# Nanobody substitutions against toxin RelG

The nanobody covers a face of toxin RelG made of an N-terminal strand and two helices, where acidic side chains border exposed hydrophobic ones. Every structure and binding effect described here is computed, not measured.

Target sequence: MVWTIEFQEKPLKQLEKLGKTNATRIVSFLTDRIAMDGNPRRTGQALQGSELGNYWRYRVGDYRILCDIQDNKLVVLVIEIGHRKEVYR

Starting nanobody: QVQLVESGGGLVQAGGSLRLSCAASGIIFRYYRMGWYRQAPGKERELVAGIIILVDKTYYADSVKGRFTISRDNAKNTVYLQMNSLKPEDTAVYYCAATSLSRVDKMYWGQGTQVTVSS

Backbone model:
Amino acid sequence: MVWTIEFQEKPLKQLEKLGKTNATRIVSFLTDRIAMDGNPRRTGQALQGSELGNYWRYRVGDYRILCDIQDNKLVVLVIEIGHRKEVYR
Amino acid sequence: QVQLVESGGGLVQAGGSLRLSCAASGIIFRYYRMGWYRQAPGKERELVAGIIILVDKTYYADSVKGRFTISRDNAKNTVYLQMNSLKPEDTAVYYCAATSLSRVDKMYWGQGTQVTVSS
Repeated sequence: MVWTIEFQEKPLKQLEKLGKTNATRIVSFLTDRIAMDGNPRRTGQALQGSELGNYWRYRVGDYRILCDIQDNKLVVLVIEIGHRKEVYR
Repeated sequence: QVQLVESGGGLVQAGGSLRLSCAASGIIFRYYRMGWYRQAPGKERELVAGIIILVDKTYYADSVKGRFTISRDNAKNTVYLQMNSLKPEDTAVYYCAATSLSRVDKMYWGQGTQVTVSS
């Protein structure tokens, strides 16, 4: 199976603002570890109360990456990129 | 109204080099994944090289690693494929392709440029 990473508009703008180093780290994780693995649920965690659902969260350094896993399209849709400190608030 | 215009193809002797260019219009260049595919007669179109513009992340088919380099010029909305140490098996029509990071179900294609590598 070949999975593809897609971004909503808001996370794309967030990536641009993070600067090259952090944006590259996040994109490389999603493409190399999640999409190329062939099972996007092998790592990361389902959102609480959605383990059979499609909402999944990954951690990359101090960032949390919220995704919608769309099995019928083989797409991992990035919905939000949050920093550890701001997400806890 | 996305347009991709390739140039730089031609005939070259084995061991030689060529540089392909693909100028893009009608897109927000930095939000795109751009790449090069090739198709030899009787074969399926295959990925050669790609670049995620926003983060300058590149990827290559195993058959071209170390010989081909993809790059971009943001000011010109253009990607390049530098092809070195060319082999007869690199002979194909090379296509520029573009996909938005925010809508991966739509891929745009150029018209293709012929690369012929003689022995």

Numbering is sequential along each chain, not by an antibody scheme. At the start, the binder's CDR1 meets target L12 and E16, CDR2 reaches across the helices from L15 to D32, and CDR3 runs along the strand from T4 to F7. Each variant is made from, and compared with, the reference: the best design up to that point.

## I52→M and S102→Q

Against the target, I52→M with S102→Q makes for an essentially unchanged binder in the prediction. In CDR2, I52 only grazes target V27 and T31, whereas methionine rests against V27. In CDR3, S102 skims target E6, F7 and L12, whereas glutamine settles on L12. The closer fit brings no net benefit, and the starting design remains the reference.

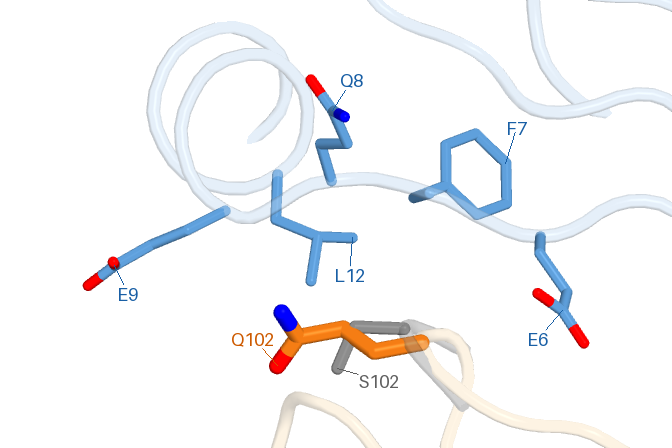
S102→Q near target E6, F7, E9 and L12, with the old side chain gray, the new one orange and target residues blue. In every panel, a dashed line is a polar contact in that particular model; a bond that most other predictions lack is treated as absent in the text.

## R103→N

Variant R103→N, scored against the target, shows no real change in predicted affinity. Both side chains merely brush target E6, so this CDR3 arginine appears dispensable. Binder D105 gains a salt bridge to target K73 and binder Y31 leans on target E16, but the reference stands.

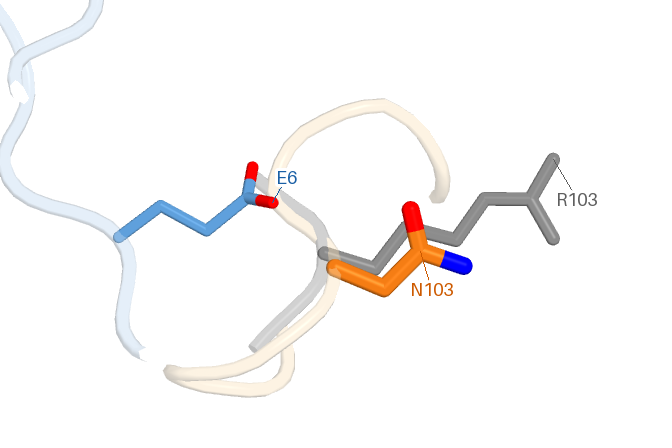
R103→N beside target E6.

## Y31→F and I52→S

The Y31→F, I52→S variant is dropped, with far worse predicted binding. No reliable pose emerges. Phenylalanine lacks the hydroxyl with which Y31 can hydrogen-bond to target E16, and serine removes hydrophobic bulk near target V27. Either loss could be responsible.

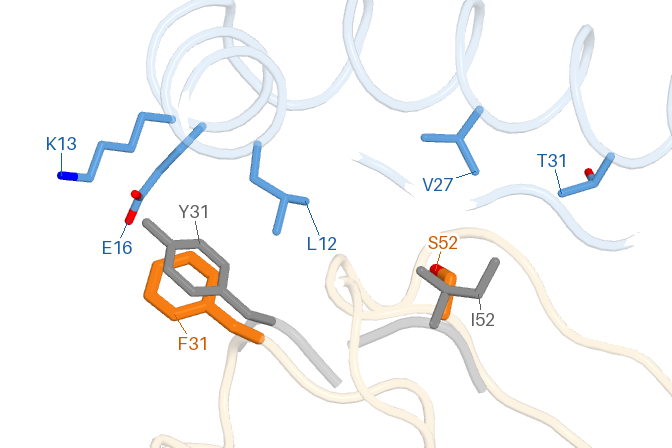
Y31→F and I52→S laid onto the reference pose, near target L12, E16, V27 and T31.

## S102→R and M107→R

The predicted effect of S102→R with M107→R on binding is an improvement, and this variant becomes the reference. R102 lies against target L12, which serine hardly reaches, and binder Y31 adds contact with target E16. Neither residue at CDR3 position 107 touches the target consistently. Extra positive charge may suit the acidic surroundings, but neither substitution can be credited alone.

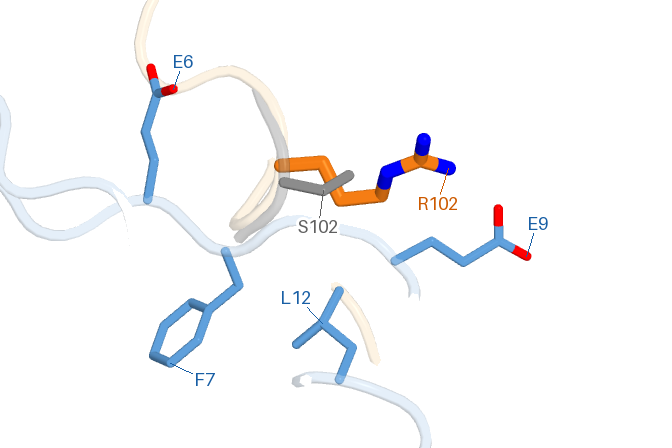
S102→R near target E6, F7, E9 and L12.

## L54→M and K57→L

The call for L54→M with K57→L is that predicted binding is sharply down, so both are discarded. In CDR2, M54 keeps leucine's contacts with target L15 and E16 and adds L12. L57 moves onto target V27, giving up lysine's contact with S28 and salt bridge to D32. The lost charge pair is a plausible cause, though the substitutions are not separated.

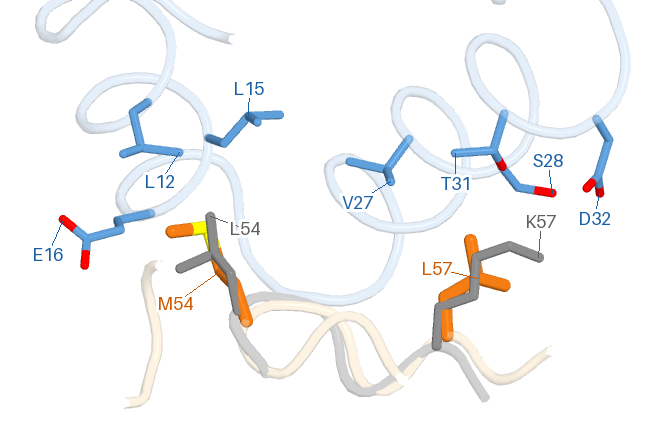
L54→M and K57→L near target L12, L15, E16, V27, S28 and D32.

## R30→Y and I52→T

Against the target, R30→Y with I52→T makes for a much worse predicted binder, and neither is kept. The model cannot place it with confidence. Tyrosine cannot reproduce the salt bridge from CDR1's R30 to target E16, and threonine offers target V27 a smaller, more polar neighbor.

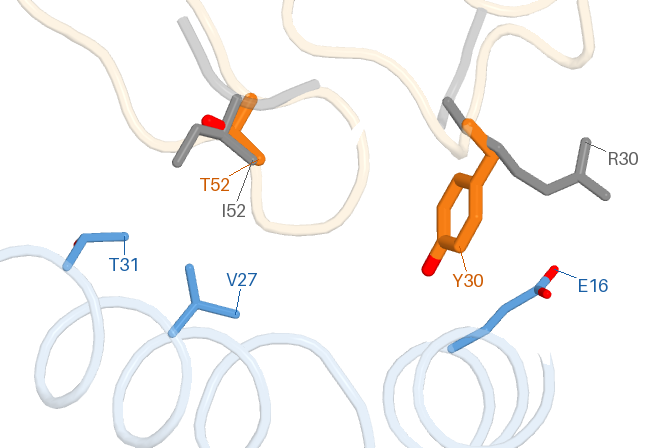
R30→Y and I52→T near target E16, V27 and T31.

## L54→Q and R103→H

Variant L54→Q with R103→H shows a large loss in predicted affinity and is set aside. Its pose is uncertain. Glutamine puts a polar amide where leucine covers target L15 and E16. Since position 103 hardly engages target E6 and tolerates asparagine, position 54 is the likelier culprit.

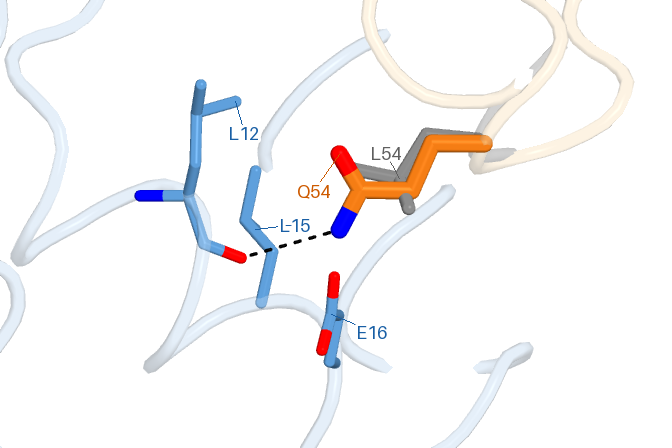
L54→Q near target L12, L15 and E16.

## Y31→N and V104→Y

The Y31→N, V104→Y variant is dropped, as it is expected to bind far worse. N31 still touches target L12 but loses tyrosine's contact and hydrogen bond with E16. In CDR3, Y104 preserves valine's contacts with target T4 and E6, including the backbone hydrogen bond, and binder R102 reaches target E9. The visible damage is at position 31, although the larger ring at 104 may also cost something.

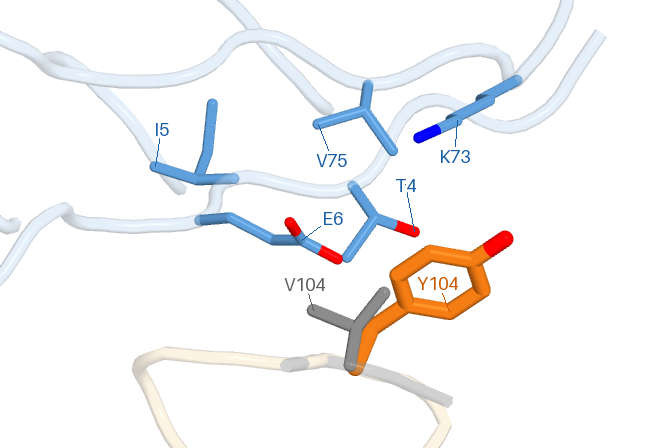
V104→Y near target T4, I5, E6, K73 and V75.

## K57→Y

The predicted effect of K57→Y on binding, judged against the reference, is a steep reduction, so lysine stays. Tyrosine spreads over target V27, S28 and T31, but the salt bridge to D32 becomes a hydrogen bond, and binder V55 loses contact with target T24. This lone substitution suggests that broader coverage cannot replace a positive charge facing D32.

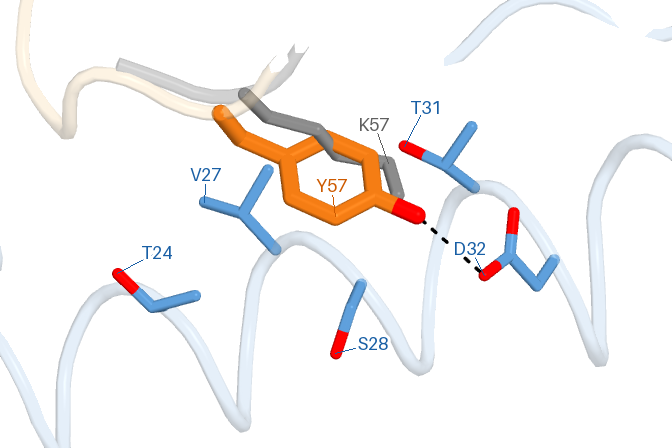
K57→Y near target T24, V27, S28, T31 and D32.

## R30→Y and R103→E

For R30→Y with R103→E, the call is that predicted binding falls heavily, and the reference holds. There is no dependable pose to inspect. The pair removes the salt bridge to target E16 and places an acid near target E6, both plausibly unfavorable on an acidic surface.

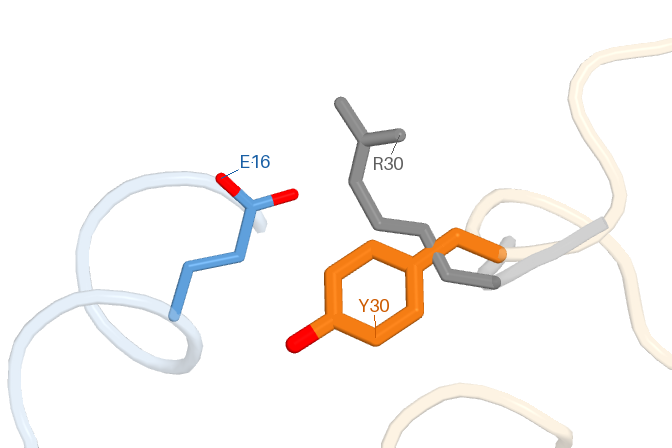
R30→Y beside target E16.

## Y31→L and R102→G

Against the target, Y31→L with R102→G makes for a far weaker binder in the model and is not adopted. L31 touches target L15 and E16, without tyrosine's L12 contact or hydrogen bond to E16. G102 has no side chain to cover L12. The pose shifts: binder L54 leaves target E16, while binder V55 loses target A23 and its backbone hydrogen bond to T24. Changes in CDR1 and CDR3 thus seem to unsettle CDR2 as well.

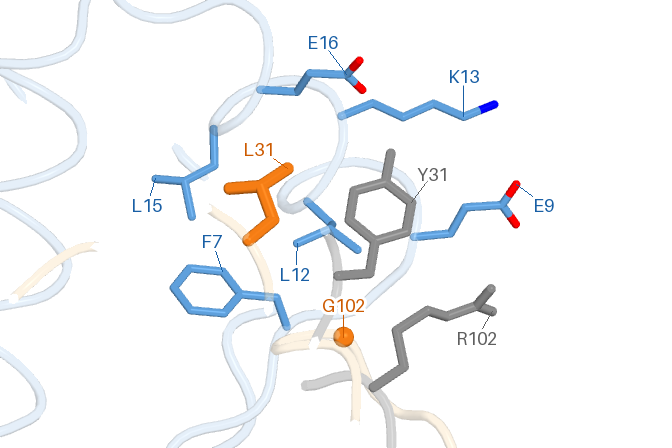
Y31→L and R102→G near target F7, E9, L12, L15 and E16.

## V55→A and R102→F

Variant V55→A with R102→F, scored against the target, shows a major loss in predicted affinity and is rejected. Its placement is unresolved. Alanine offers less surface than V55, which nestles against target A23, T24 and V27, and phenylalanine removes the charge beside target L12 and E9. Their shares of the loss are unknown.

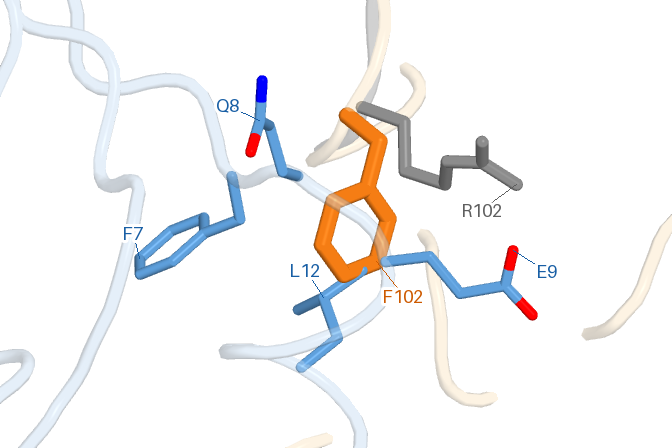
R102→F laid onto the reference pose, near target F7, Q8, E9 and L12.

## R102→Y

The R102→Y variant is dropped, with much weaker binding expected. Tyrosine keeps the contact with target L12 and adds Q8 and E9, so the contacts do not explain the loss. Arginine's charge or flexibility may matter more here than the area covered.

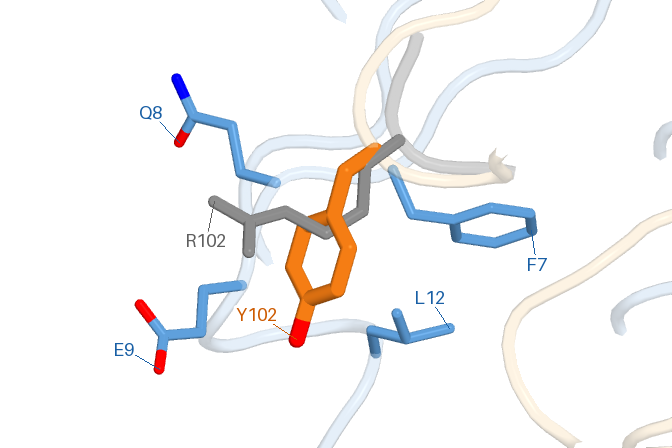
R102→Y near target F7, Q8, E9 and L12.

## Y31→R

The computed effect of Y31→R on binding is an improvement, making this the reference. Arginine retains contact with target L12 and replaces the hydrogen bond to E16 with salt bridges to E9 and E16. Its shape seems well matched: an aliphatic stem for the leucine and a charged tip for the flanking glutamates.

Binder I52 also closes onto target V27, and binder R102 touches target Q8 and hydrogen-bonds to the F7 backbone. Binder V55 gives up its backbone hydrogen bond to target T24.

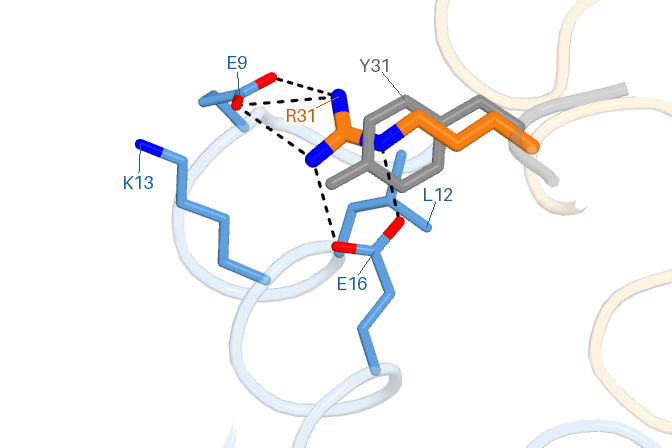
Y31→R near target E9, L12, K13 and E16.

## R31→Y and R103→E

The call for R31→Y with R103→E is that predicted binding is down, so R31 and R103 stay. Tyrosine trades the salt bridges to target E9 and E16 for a hydrogen bond to E16, and the gains at binder I52 and R102 disappear. Binder K57 adds a hydrogen bond to target S28, and binder L101 contacts target L12. E103, like arginine, is only loosely near target E6, so the reversion may be enough to explain the decline.

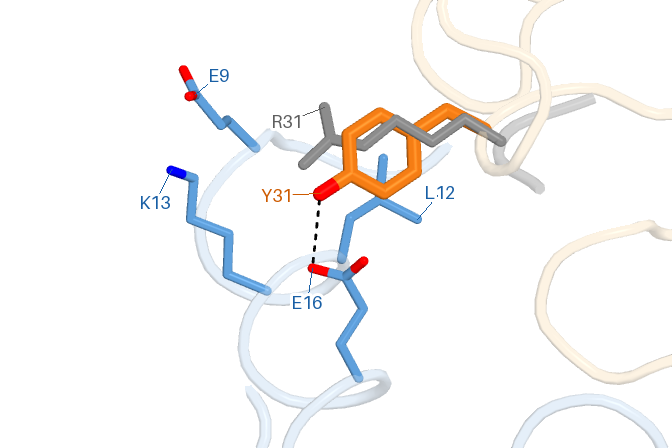
R31→Y near target E9, L12, K13 and E16.

## K57→H and L101→Y

Against the target, K57→H with L101→Y makes for a far poorer predicted binder and is discarded. The model finds no convincing pose. Histidine, shorter and mostly neutral, is an unlikely stand-in for lysine at target D32. Tyrosine may crowd the CDR3 site where L101 lies against target F7 and pairs with its backbone.

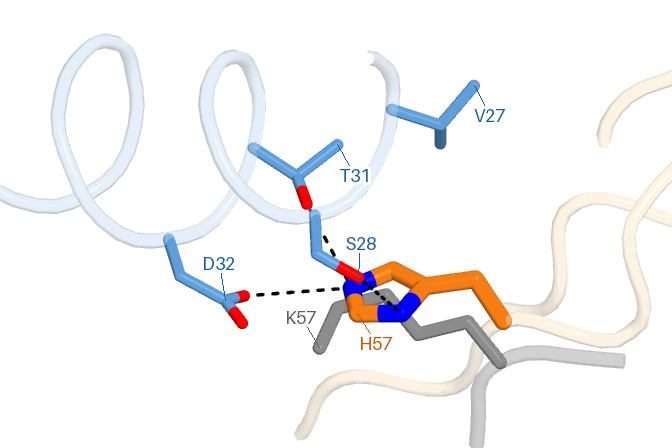
K57→H near target V27, S28, T31 and D32.

## R31→Y and I52→N

Variant R31→Y with I52→N shows a large loss in computed affinity and is not carried forward. Position 31 again loses its salt bridges, and N52 makes only glancing contact with target V27. Binder R33 and R102 lose hydrogen bonds to the backbones of target I5 and F7, respectively, and binder L101 slips from F7 to L12. The fall is steeper than with the previous reversion, suggesting that a polar residue at 52 adds to the harm.

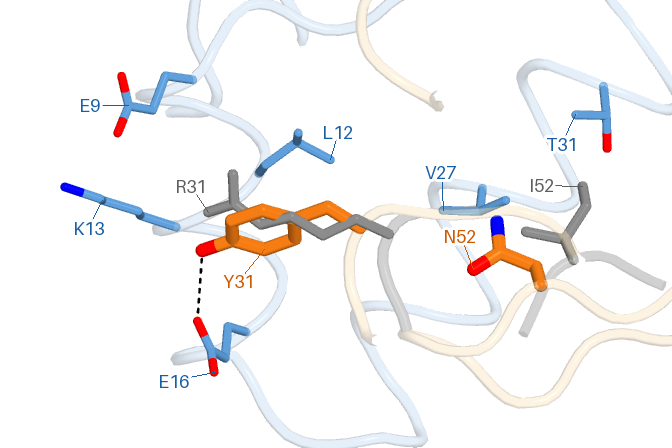
R31→Y and I52→N near target E9, L12, E16, V27 and T31.

## R33→S and L101→I

The R33→S, L101→I variant is dropped, being predicted to bind far worse. Its position on the target is unclear. Serine is probably too short to make the hydrogen bond from CDR1's R33 to the target I5 backbone. Isoleucine branches close to the main chain and could disturb the pairing with target F7.

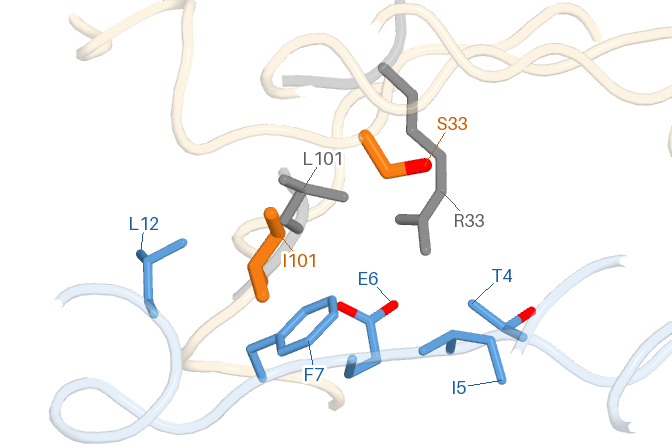
L101→I and R33→S near target T4, I5, E6, F7 and L12.

## T58→P and R103→N

The predicted effect of T58→P with R103→N on binding is an improvement, and both are kept. Neither residue at CDR2 position 58 makes lasting target contact, and position 103 still only skirts target E6. Binder D105 no longer sits close to E6, which may relieve repulsion, and proline may stiffen the end of CDR2. R103→N alone is neutral on the starting design, so the source of the gain is uncertain.

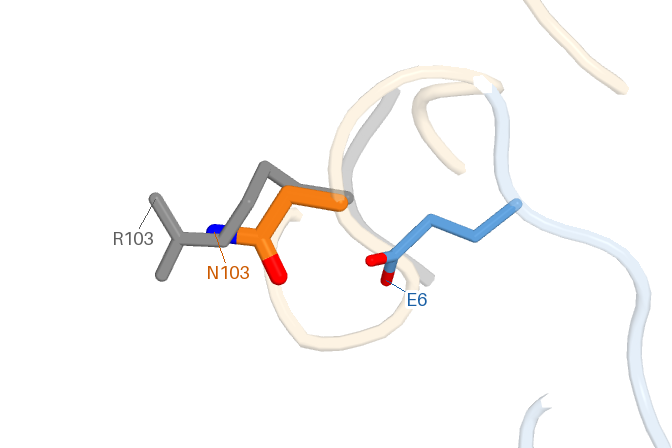
R103→N beside target E6.

## The final design

The best design carries Y31→R, T58→P, S102→R, R103→N and M107→R. It is predicted to bind far better than the start, with a confidently modelled interface.

Final nanobody: QVQLVESGGGLVQAGGSLRLSCAASGIIFRRYRMGWYRQAPGKERELVAGIIILVDKPYYADSVKGRFTISRDNAKNTVYLQMNSLKPEDTAVYYCAATSLRNVDKRYWGQGTQVTVSS

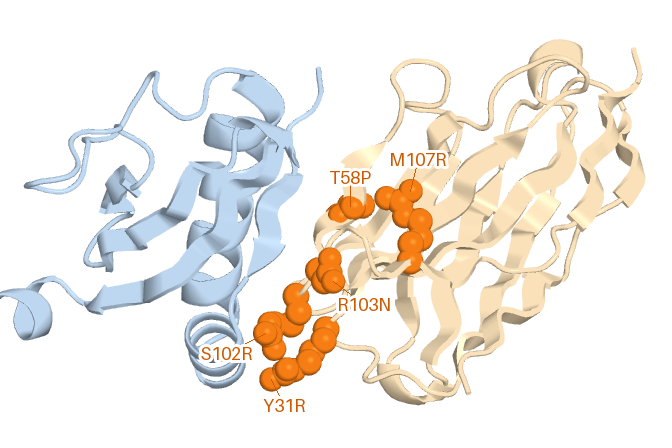
The final complex, with the target pale blue, the binder pale orange and side chains that differ from the start as orange spheres.

## What RelG wants from a binder

The predictions favor long, positively charged side chains facing the target's acids. Binder R30 pairs with E16, R31 with E9 and E16, K57 with D32, and R102, in the final model, with E9. R31 and R102 also cover target L12. Single substitutions support positions 31, 57 and 102, while the evidence for 30 comes from pairs.

Around these charges, the models favor aliphatic residues: binder I52 and V55 at target V27, L54 at L15, L101 at F7, and V104 at T4, E6 and V75. Hydrogen bonds secure the target strand, from binder R33 to I5, L101 and R102 to F7, and V104 to E6. Binder positions 58, 103 and 107 contribute little direct contact.

The predictions argue against replacing the charge-paired residues with aromatics, even when the ring touches more of the target. Less directly, they discourage polar residues at 52 and 54, shrinking 33 or 55, and reshaping 101.